# Fitting a nanobody to holo-[acyl-carrier-protein] synthase

How do you bind a surface where oily side chains sit among charged ones? This site on holo-[acyl-carrier-protein] synthase from Frankia casuarinae mixes both along its helices, beside a loop of glycine, alanine and proline. Covering the nonpolar parts risks stripping water from polar groups, which then need new partners.

The target sequence: MAVVGVGVDVVDVDRFAATLARTPGIAMRLFTATERGLARPERLAARFAAKEAVAKVLGAPPGLEWHDTEVVLGTGGRPSLRIIGTVAAAAARLGIASWHLSLTHDGGVAVAMVVAET

The starting nanobody: QLQLVETGGGLVKPGGSLRLSCVVSGFSIYGSSMAWVRQAPGKELEWVSSINNEIRLTYYEDSVKGRFTISTDNAKNTLYLQMSSLKPEDTAVYYCARGLGISAIDLAFFDHWGQGTQVTVSS

Computed backbone of the complex, before any changes:
Amino acid sequence: MAVVGVGVDVVDVDRFAATLARTPGIAMRLFTATERGLARPERLAARFAAKEAVAKVLGAPPGLEWHDTEVVLGTGGRPSLRIIGTVAAAAARLGIASWHLSLTHDGGVAVAMVVAET
Amino acid sequence: QLQLVETGGGLVKPGGSLRLSCVVSGFSIYGSSMAWVRQAPGKELEWVSSINNEIRLTYYEDSVKGRFTISTDNAKNTLYLQMSSLKPEDTAVYYCARGLGISAIDLAFFDHWGQGTQVTVSS
């Protein structure tokens, strides 16, 4: 069992919120219905950071669907990754068997870090 | 203050070459998603190419693949577009822009724009 990759992404919350407000429909393109239920901009920014961090681990191949990386809340509210479809297929090609996720926001930024293991 | 300044446009004959530059200040081009976007006369904005230096990825719109090359010089904080085999349909104002994500080709994902440089391809 070995680390295949690490991805990190940092998102400016106000910049991200302005992007969502400027263009109707972007939130639906980026987020699942469950994720969109989080009305707070810092939490949506963290989910975007997580999707971007996963893509970085995969080498950002063409054809990744935004909804195929979903941040879900488990027992106790701990975030984890649900990886399906196009993203799961890309992960399988790299021998990735598991994902680890950490999210935080403070000081106007949201951060996601992911670790991919065999 | 964020600033993106394009230069290098001009008049060129079909089949010719041109190199566009975009000097960036106010943020580091390394680790940023950067793009070239163009607008032909009477047409909508069209994404041309994107680069993300941190992960060394590049993307091209289909009609420019093999003819255009996007690149950066991190020491000069400058984005380039090397254009070759130019065609009259490449005539446009070319903008450099900062994007939000690495796979974004939608104009809504670009939040800072230069003023543009004119490229005219004609006999």

All structures and outcomes here are model predictions, so experiments might show something different. Residues are numbered sequentially along each chain, without an antibody numbering scheme.

## 1. What does S103Y+F109L do in CDR3?

The calculation slightly favors it over the start, making it the current lead. Ser103 only grazed target Trp66, whereas Tyr103 lies against target Ala55, Ala60, Leu64 and Trp66 and hydrogen-bonds to the Pro61 backbone. Leu109 keeps the phenylalanine's contacts with target Ile26 and Leu30 but loses Trp66. Either replacement could be responsible.

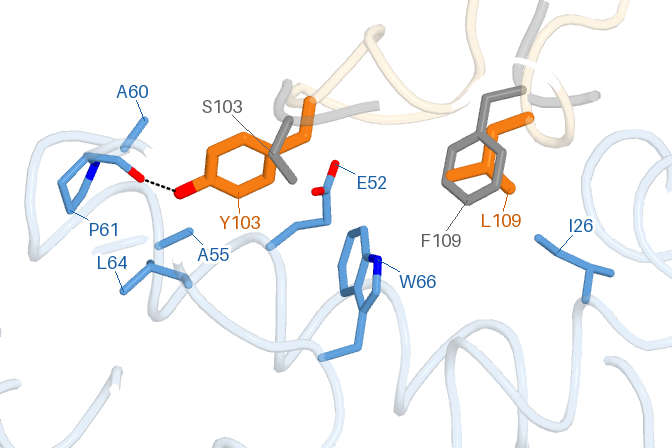
S103Y and F109L (old side chains gray, new orange) with target residues in blue, including Ile26, Pro61 and Trp66. Only one of the repeated predictions is pictured each time, with dashes for its possible hydrogen bonds; the text follows the consensus of the predictions, so the two can differ.

## 2. How does L57F+Y59L+L109F compare?

It is neither favored nor disfavored, and the lead stands. Phe109 regains target Trp66. In CDR2, however, Phe57 only brushes target Ala60, where leucine packed, and Leu59 loses the tyrosine's hydrogen bond to that residue's backbone. Gains and losses may cancel.

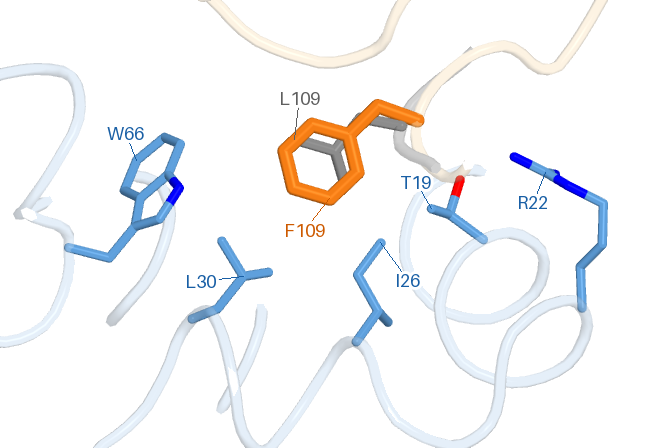
L109F with target Ile26, Leu30 and Trp66.

## 3. What happens with L100P?

This CDR3 replacement is strongly disfavored and is dropped. Leu100 nestles against target Arg15, Phe16, Thr19 and Phe48, while the proline variant cannot be placed reliably. Proline restricts the backbone and has less reach, so it may disturb both loop shape and packing.

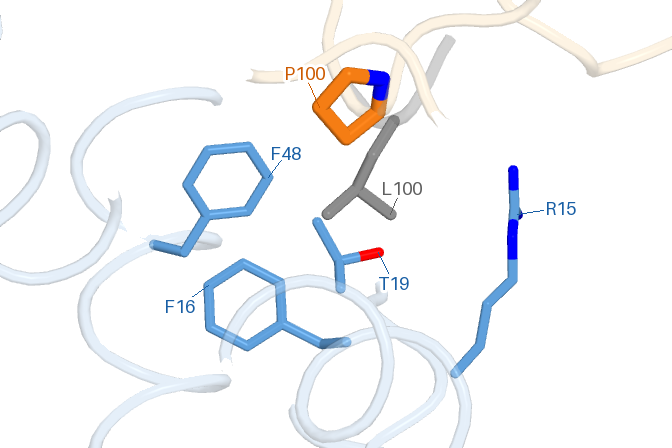
L100P with target Arg15, Phe16, Thr19 and Phe48.

## 4. How does L57K fare?

The calculation strongly favors it, and Lys57 joins the lead. Like leucine, lysine rests against target Ala60, but it also hydrogen-bonds to the target's Gly59 backbone. A hydrocarbon stem ending in a donor plausibly suits a loop with available carbonyls.

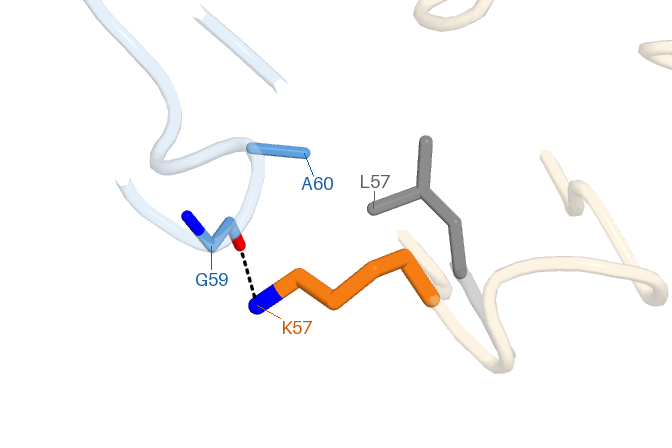
L57K with target Gly59 and Ala60.

## 5. What comes of L100E+G101W+D106Y?

The trio is strongly disfavored and discarded. In the lead, Leu100 covers a largely nonpolar patch, Gly101 skims target Phe48 and Glu52, and Asp106 forms a salt bridge with target Arg29. The variant has no dependable modelled position, so buried charge, crowding and the lost bridge are only possible causes.

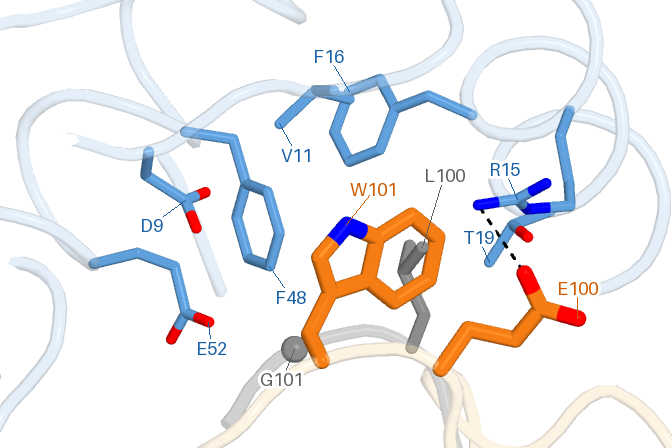
L100E and G101W with target Arg15, Phe16, Phe48 and Glu52.

## 6. Where does R56N+Y103N land?

It comes out about level, leaving the lead unchanged. Binder position 56 has no lasting target contact with either side chain. Asn103 gives up the ring's packing against target Ala55, Ala60 and Pro61 but keeps the Pro61 backbone hydrogen bond. A new salt bridge from binder Glu54 to target Lys56 may help compensate.

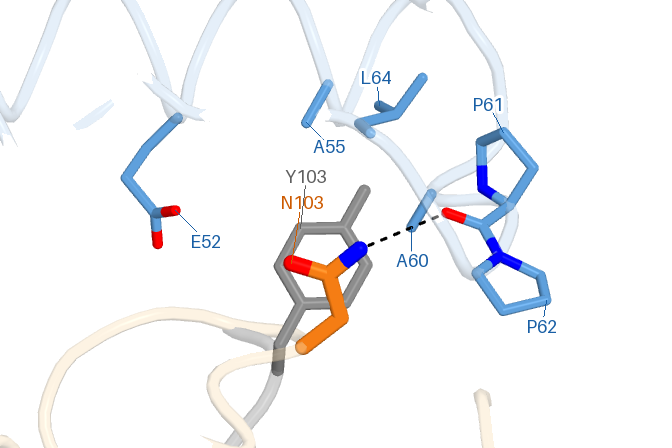
Y103N with target Ala55, Ala60 and Pro61.

## 7. What is the effect of I55V+A108G+F110L?

Strongly favored by the calculation, this becomes the current lead. Val55 settles against target Ala60, which isoleucine hardly reached. The backbone hydrogen bond from binder position 108 moves from target Thr23 to Arg22, and Leu110 adds its own to Arg22, where Phe110 had no stable contact.

Smaller side chains may let the loops sit closer, though no single replacement can take the credit. The gain comes despite Lys57 losing its bond to target Gly59.

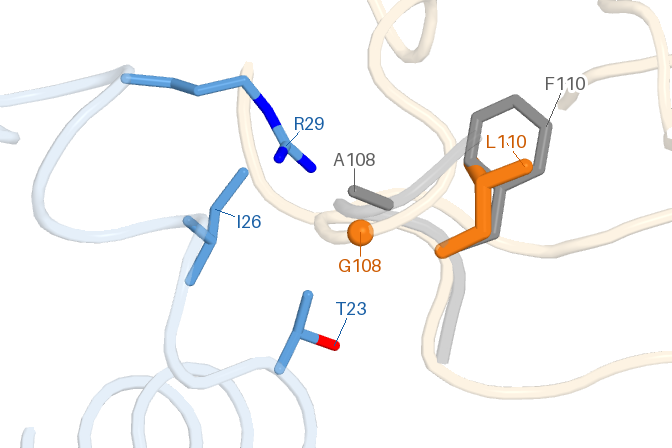
A108G and F110L with target Thr23, Ile26 and Arg29.

## 8. What does G108E do?

The calculation disfavors it, so glycine stays. Glu108 touches target Thr23 and Ile26 and forms a salt bridge with Arg29, but the backbone bond to target Arg22 disappears. Binder Leu100 also loses target Phe48. The new charge pair may not repay the cost of rearranging the loop and partly dehydrating an acid.

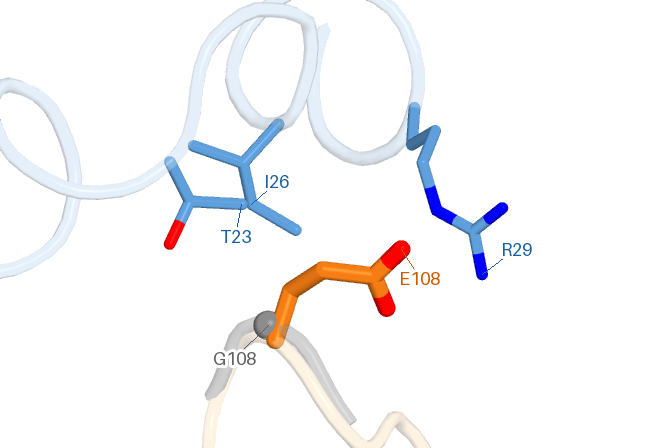
G108E with target Thr23, Ile26 and Arg29.

## 9. How does Y30S compare?

The calculation has no real preference, and the lead is kept. Neither tyrosine nor serine at this CDR1 position makes steady contact with the target.

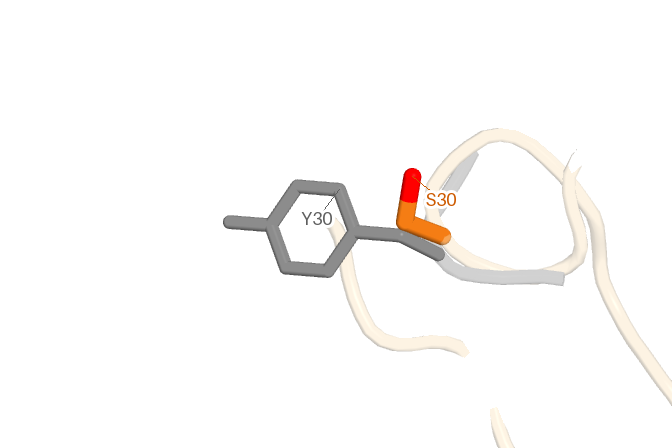
Y30S, with no target residue near enough to draw.

## 10. What happens with K57W+G101L?

This pair is strongly disfavored and set aside. Trp57 spreads over target Lys56, Gly59 and Ala60, where lysine met only Ala60. Leu101 presses against target Phe48, Glu52 and Trp66, where glycine made only glancing contact. Meanwhile, binder Val55 loses target Ala60 and binder Tyr59 loses target Pro62, suggesting that bulk at one or both positions displaces neighbors.

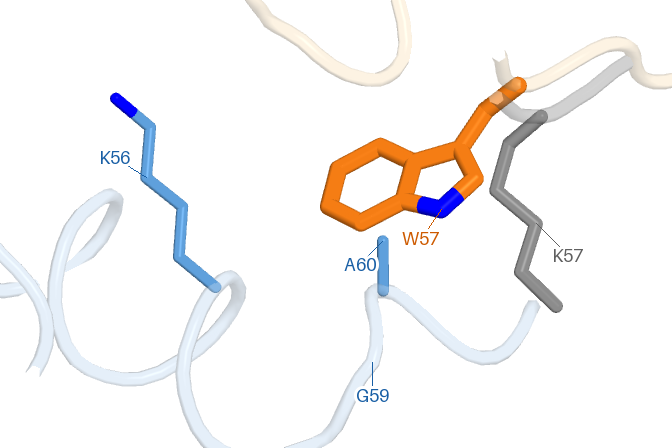
K57W with target Lys56, Gly59 and Ala60.

## 11. How does Y103L fare?

Leucine is disfavored, and the lead retains tyrosine. Leu103 still touches target Ala60 but loses the packing against Ala55 and Pro61 along with the backbone hydrogen bond. Asparagine kept that bond, which may explain why it was better tolerated.

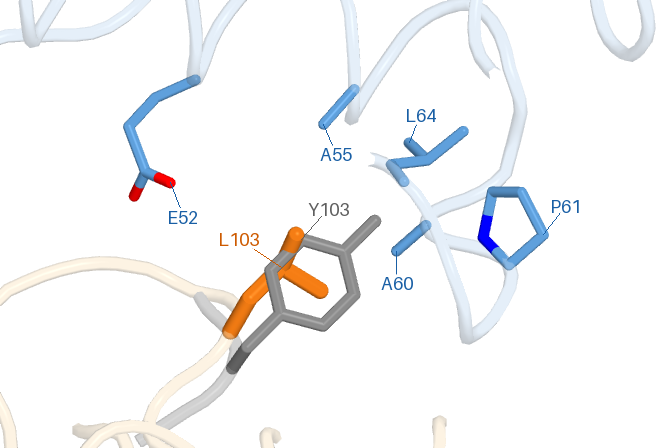
Y103L with target Ala55, Ala60 and Pro61.

## 12. What does R56N do alone?

It is neither favored nor disfavored, so Arg56 remains. Although binder position 56 lies between two contacting CDR2 residues, neither side chain holds onto the target.

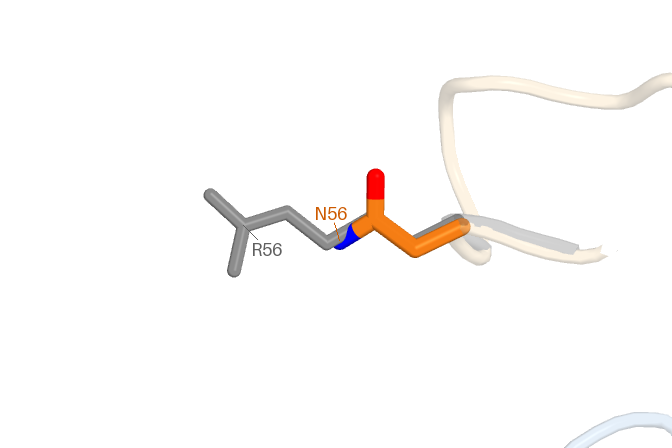
R56N, with no target residue within drawing range.

## 13. Where does I29V+R56N+G108D land?

The calculation disfavors the combination, and the lead holds. Binder positions 29 and 56 lack steady contacts before and after. Asp108 keeps the backbone bond to target Arg22, adds packing against Thr23, Ile26 and Arg29, and pairs with Arg29's charge. Those gains do not explain the result, though binder Lys57 does lose target Ala60.

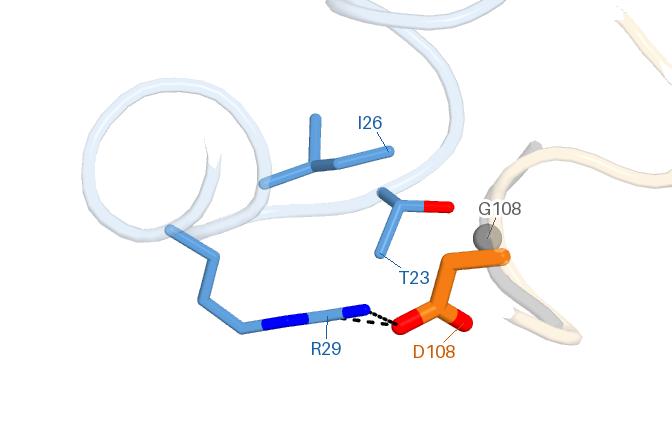
G108D with target Thr23, Ile26 and Arg29.

## 14. What comes of Y30S+Y103F+G108D?

This set is disfavored and goes no further. Ser30 stays clear of the target. Phe103 keeps target Ala55 and Ala60 but loses both packing and hydrogen bonding to Pro61. Asp108 trades the bond to target Arg22 for nearby packing and a salt bridge with Arg29. An acid at 108 is the common thread with trials 8 and 13, making it the likely cause.

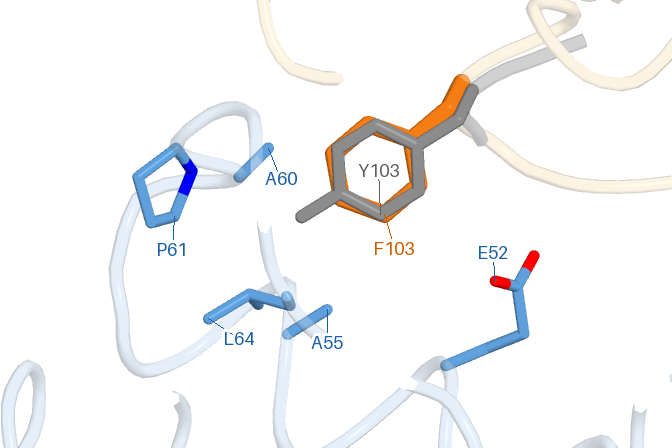
Y103F with target Ala55, Ala60 and Pro61.

## 15. What does Y103F do alone?

The calculation rates it about even with the current lead, which keeps Tyr103. Phenylalanine loses the hydrogen bond to target Pro61, but its ring lies against Ala55, Ala60 and Trp66. Either aromatic packing or the hydrogen bond seems sufficient here, and leucine offered neither. This also points further toward Asp108 as the problem in trial 14.

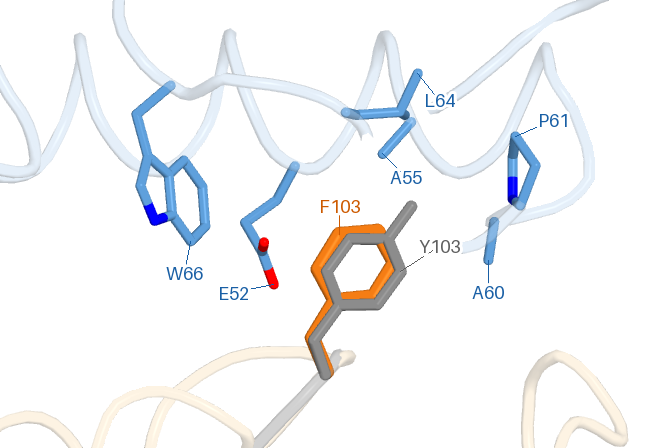
Y103F with target Ala55, Ala60, Pro61 and Trp66.

## 16. What is the effect of N53Q+T58I?

Neither variant nor lead is clearly favored, so nothing carries forward. Both CDR2 positions lack persistent target contacts before and after replacement.

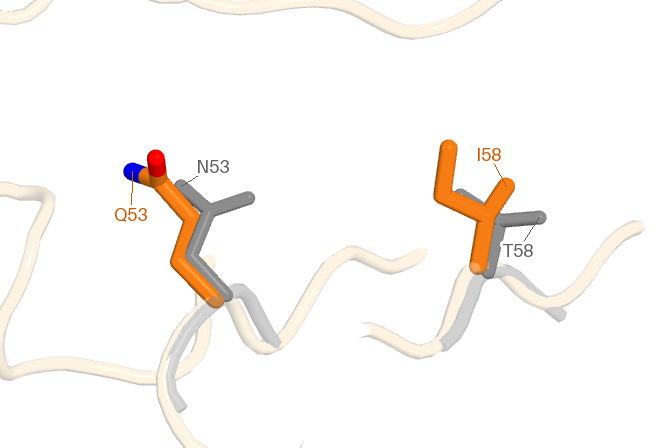
N53Q and T58I, with no target residue close enough to show.

## 17. How does Y30S+I105E compare?

The calculation is essentially indifferent, and the lead stays. Neither position engages the target in either form, which probably explains why CDR3 tolerates an acid at 105.

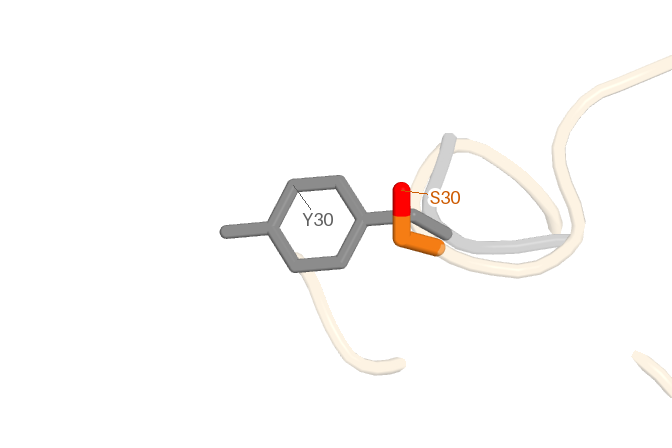
Y30S, with no target residue close enough to appear.

## 18. What happens with V55Y+L100I?

The pair is disfavored by the calculation and is not kept. Tyr55 exchanges valine's contact with target Ala60 for packing and a hydrogen bond with Lys56. Ile100 retains target Arg15, Phe16 and Phe48 and adds Thr19. These contacts do not explain the decline, and either replacement could cause it.

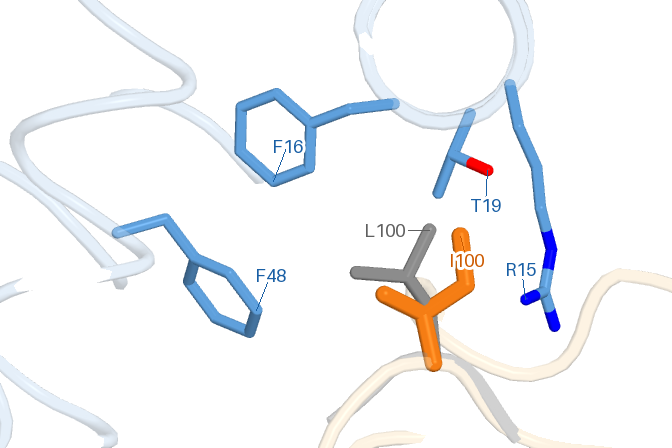
L100I with target Arg15, Phe16, Thr19 and Phe48.

## What does this target want from a binder?

The best design in the series carries I55V+L57K+S103Y+A108G+F109L+F110L, from trials 1, 4 and 7. It is strongly favored over the start, and its interface is predicted with confidence.

Its sequence: QLQLVETGGGLVKPGGSLRLSCVVSGFSIYGSSMAWVRQAPGKELEWVSSINNEVRKTYYEDSVKGRFTISTDNAKNTLYLQMSSLKPEDTAVYYCARGLGIYAIDLGLLDHWGQGTQVTVSS

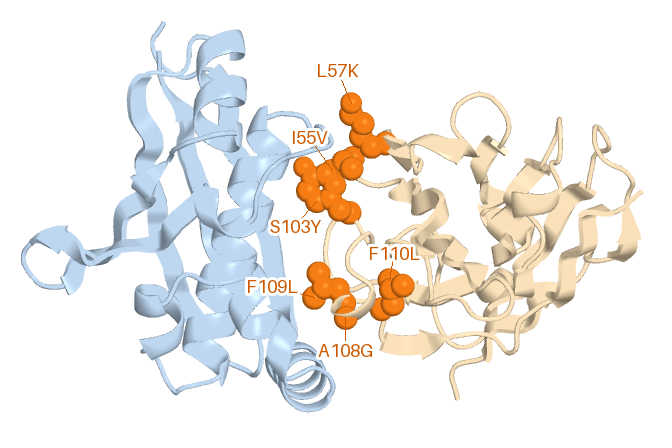
The final complex, with the target pale blue, the binder pale orange and side chains that differ from the start as orange spheres.

The predictions favor a CDR3 that covers the nonpolar helix surfaces, with Leu100 on target Phe16 and Phe48, and Leu109 on target Ile26, Leu30 and Phe48. Around them, binder Glu54, Asp106 and Asp111 pair with target Lys56, Arg29 and Arg15, respectively. The binder's backbone contributes too, bonding from Gly99 to target Arg15, from Ile102 to target Glu52, and from Gly108 and Leu110 to target Arg22.

Along the target's loop, the favored binder has lysine at 57, the clearest single gain, with compact Val55 and hydrogen-bonding Tyr59 beside it. Position 103 appears to need an aromatic ring or a donor that reaches the target's Pro61 backbone.

The predictions argue against proline at binder position 100, leucine at 103 and acids at 108. Bulky residues at 55, 57 and 101 also deserve caution, though they were tested only in combinations. At this site, an extra contact, even a salt bridge, does not guarantee stronger predicted binding.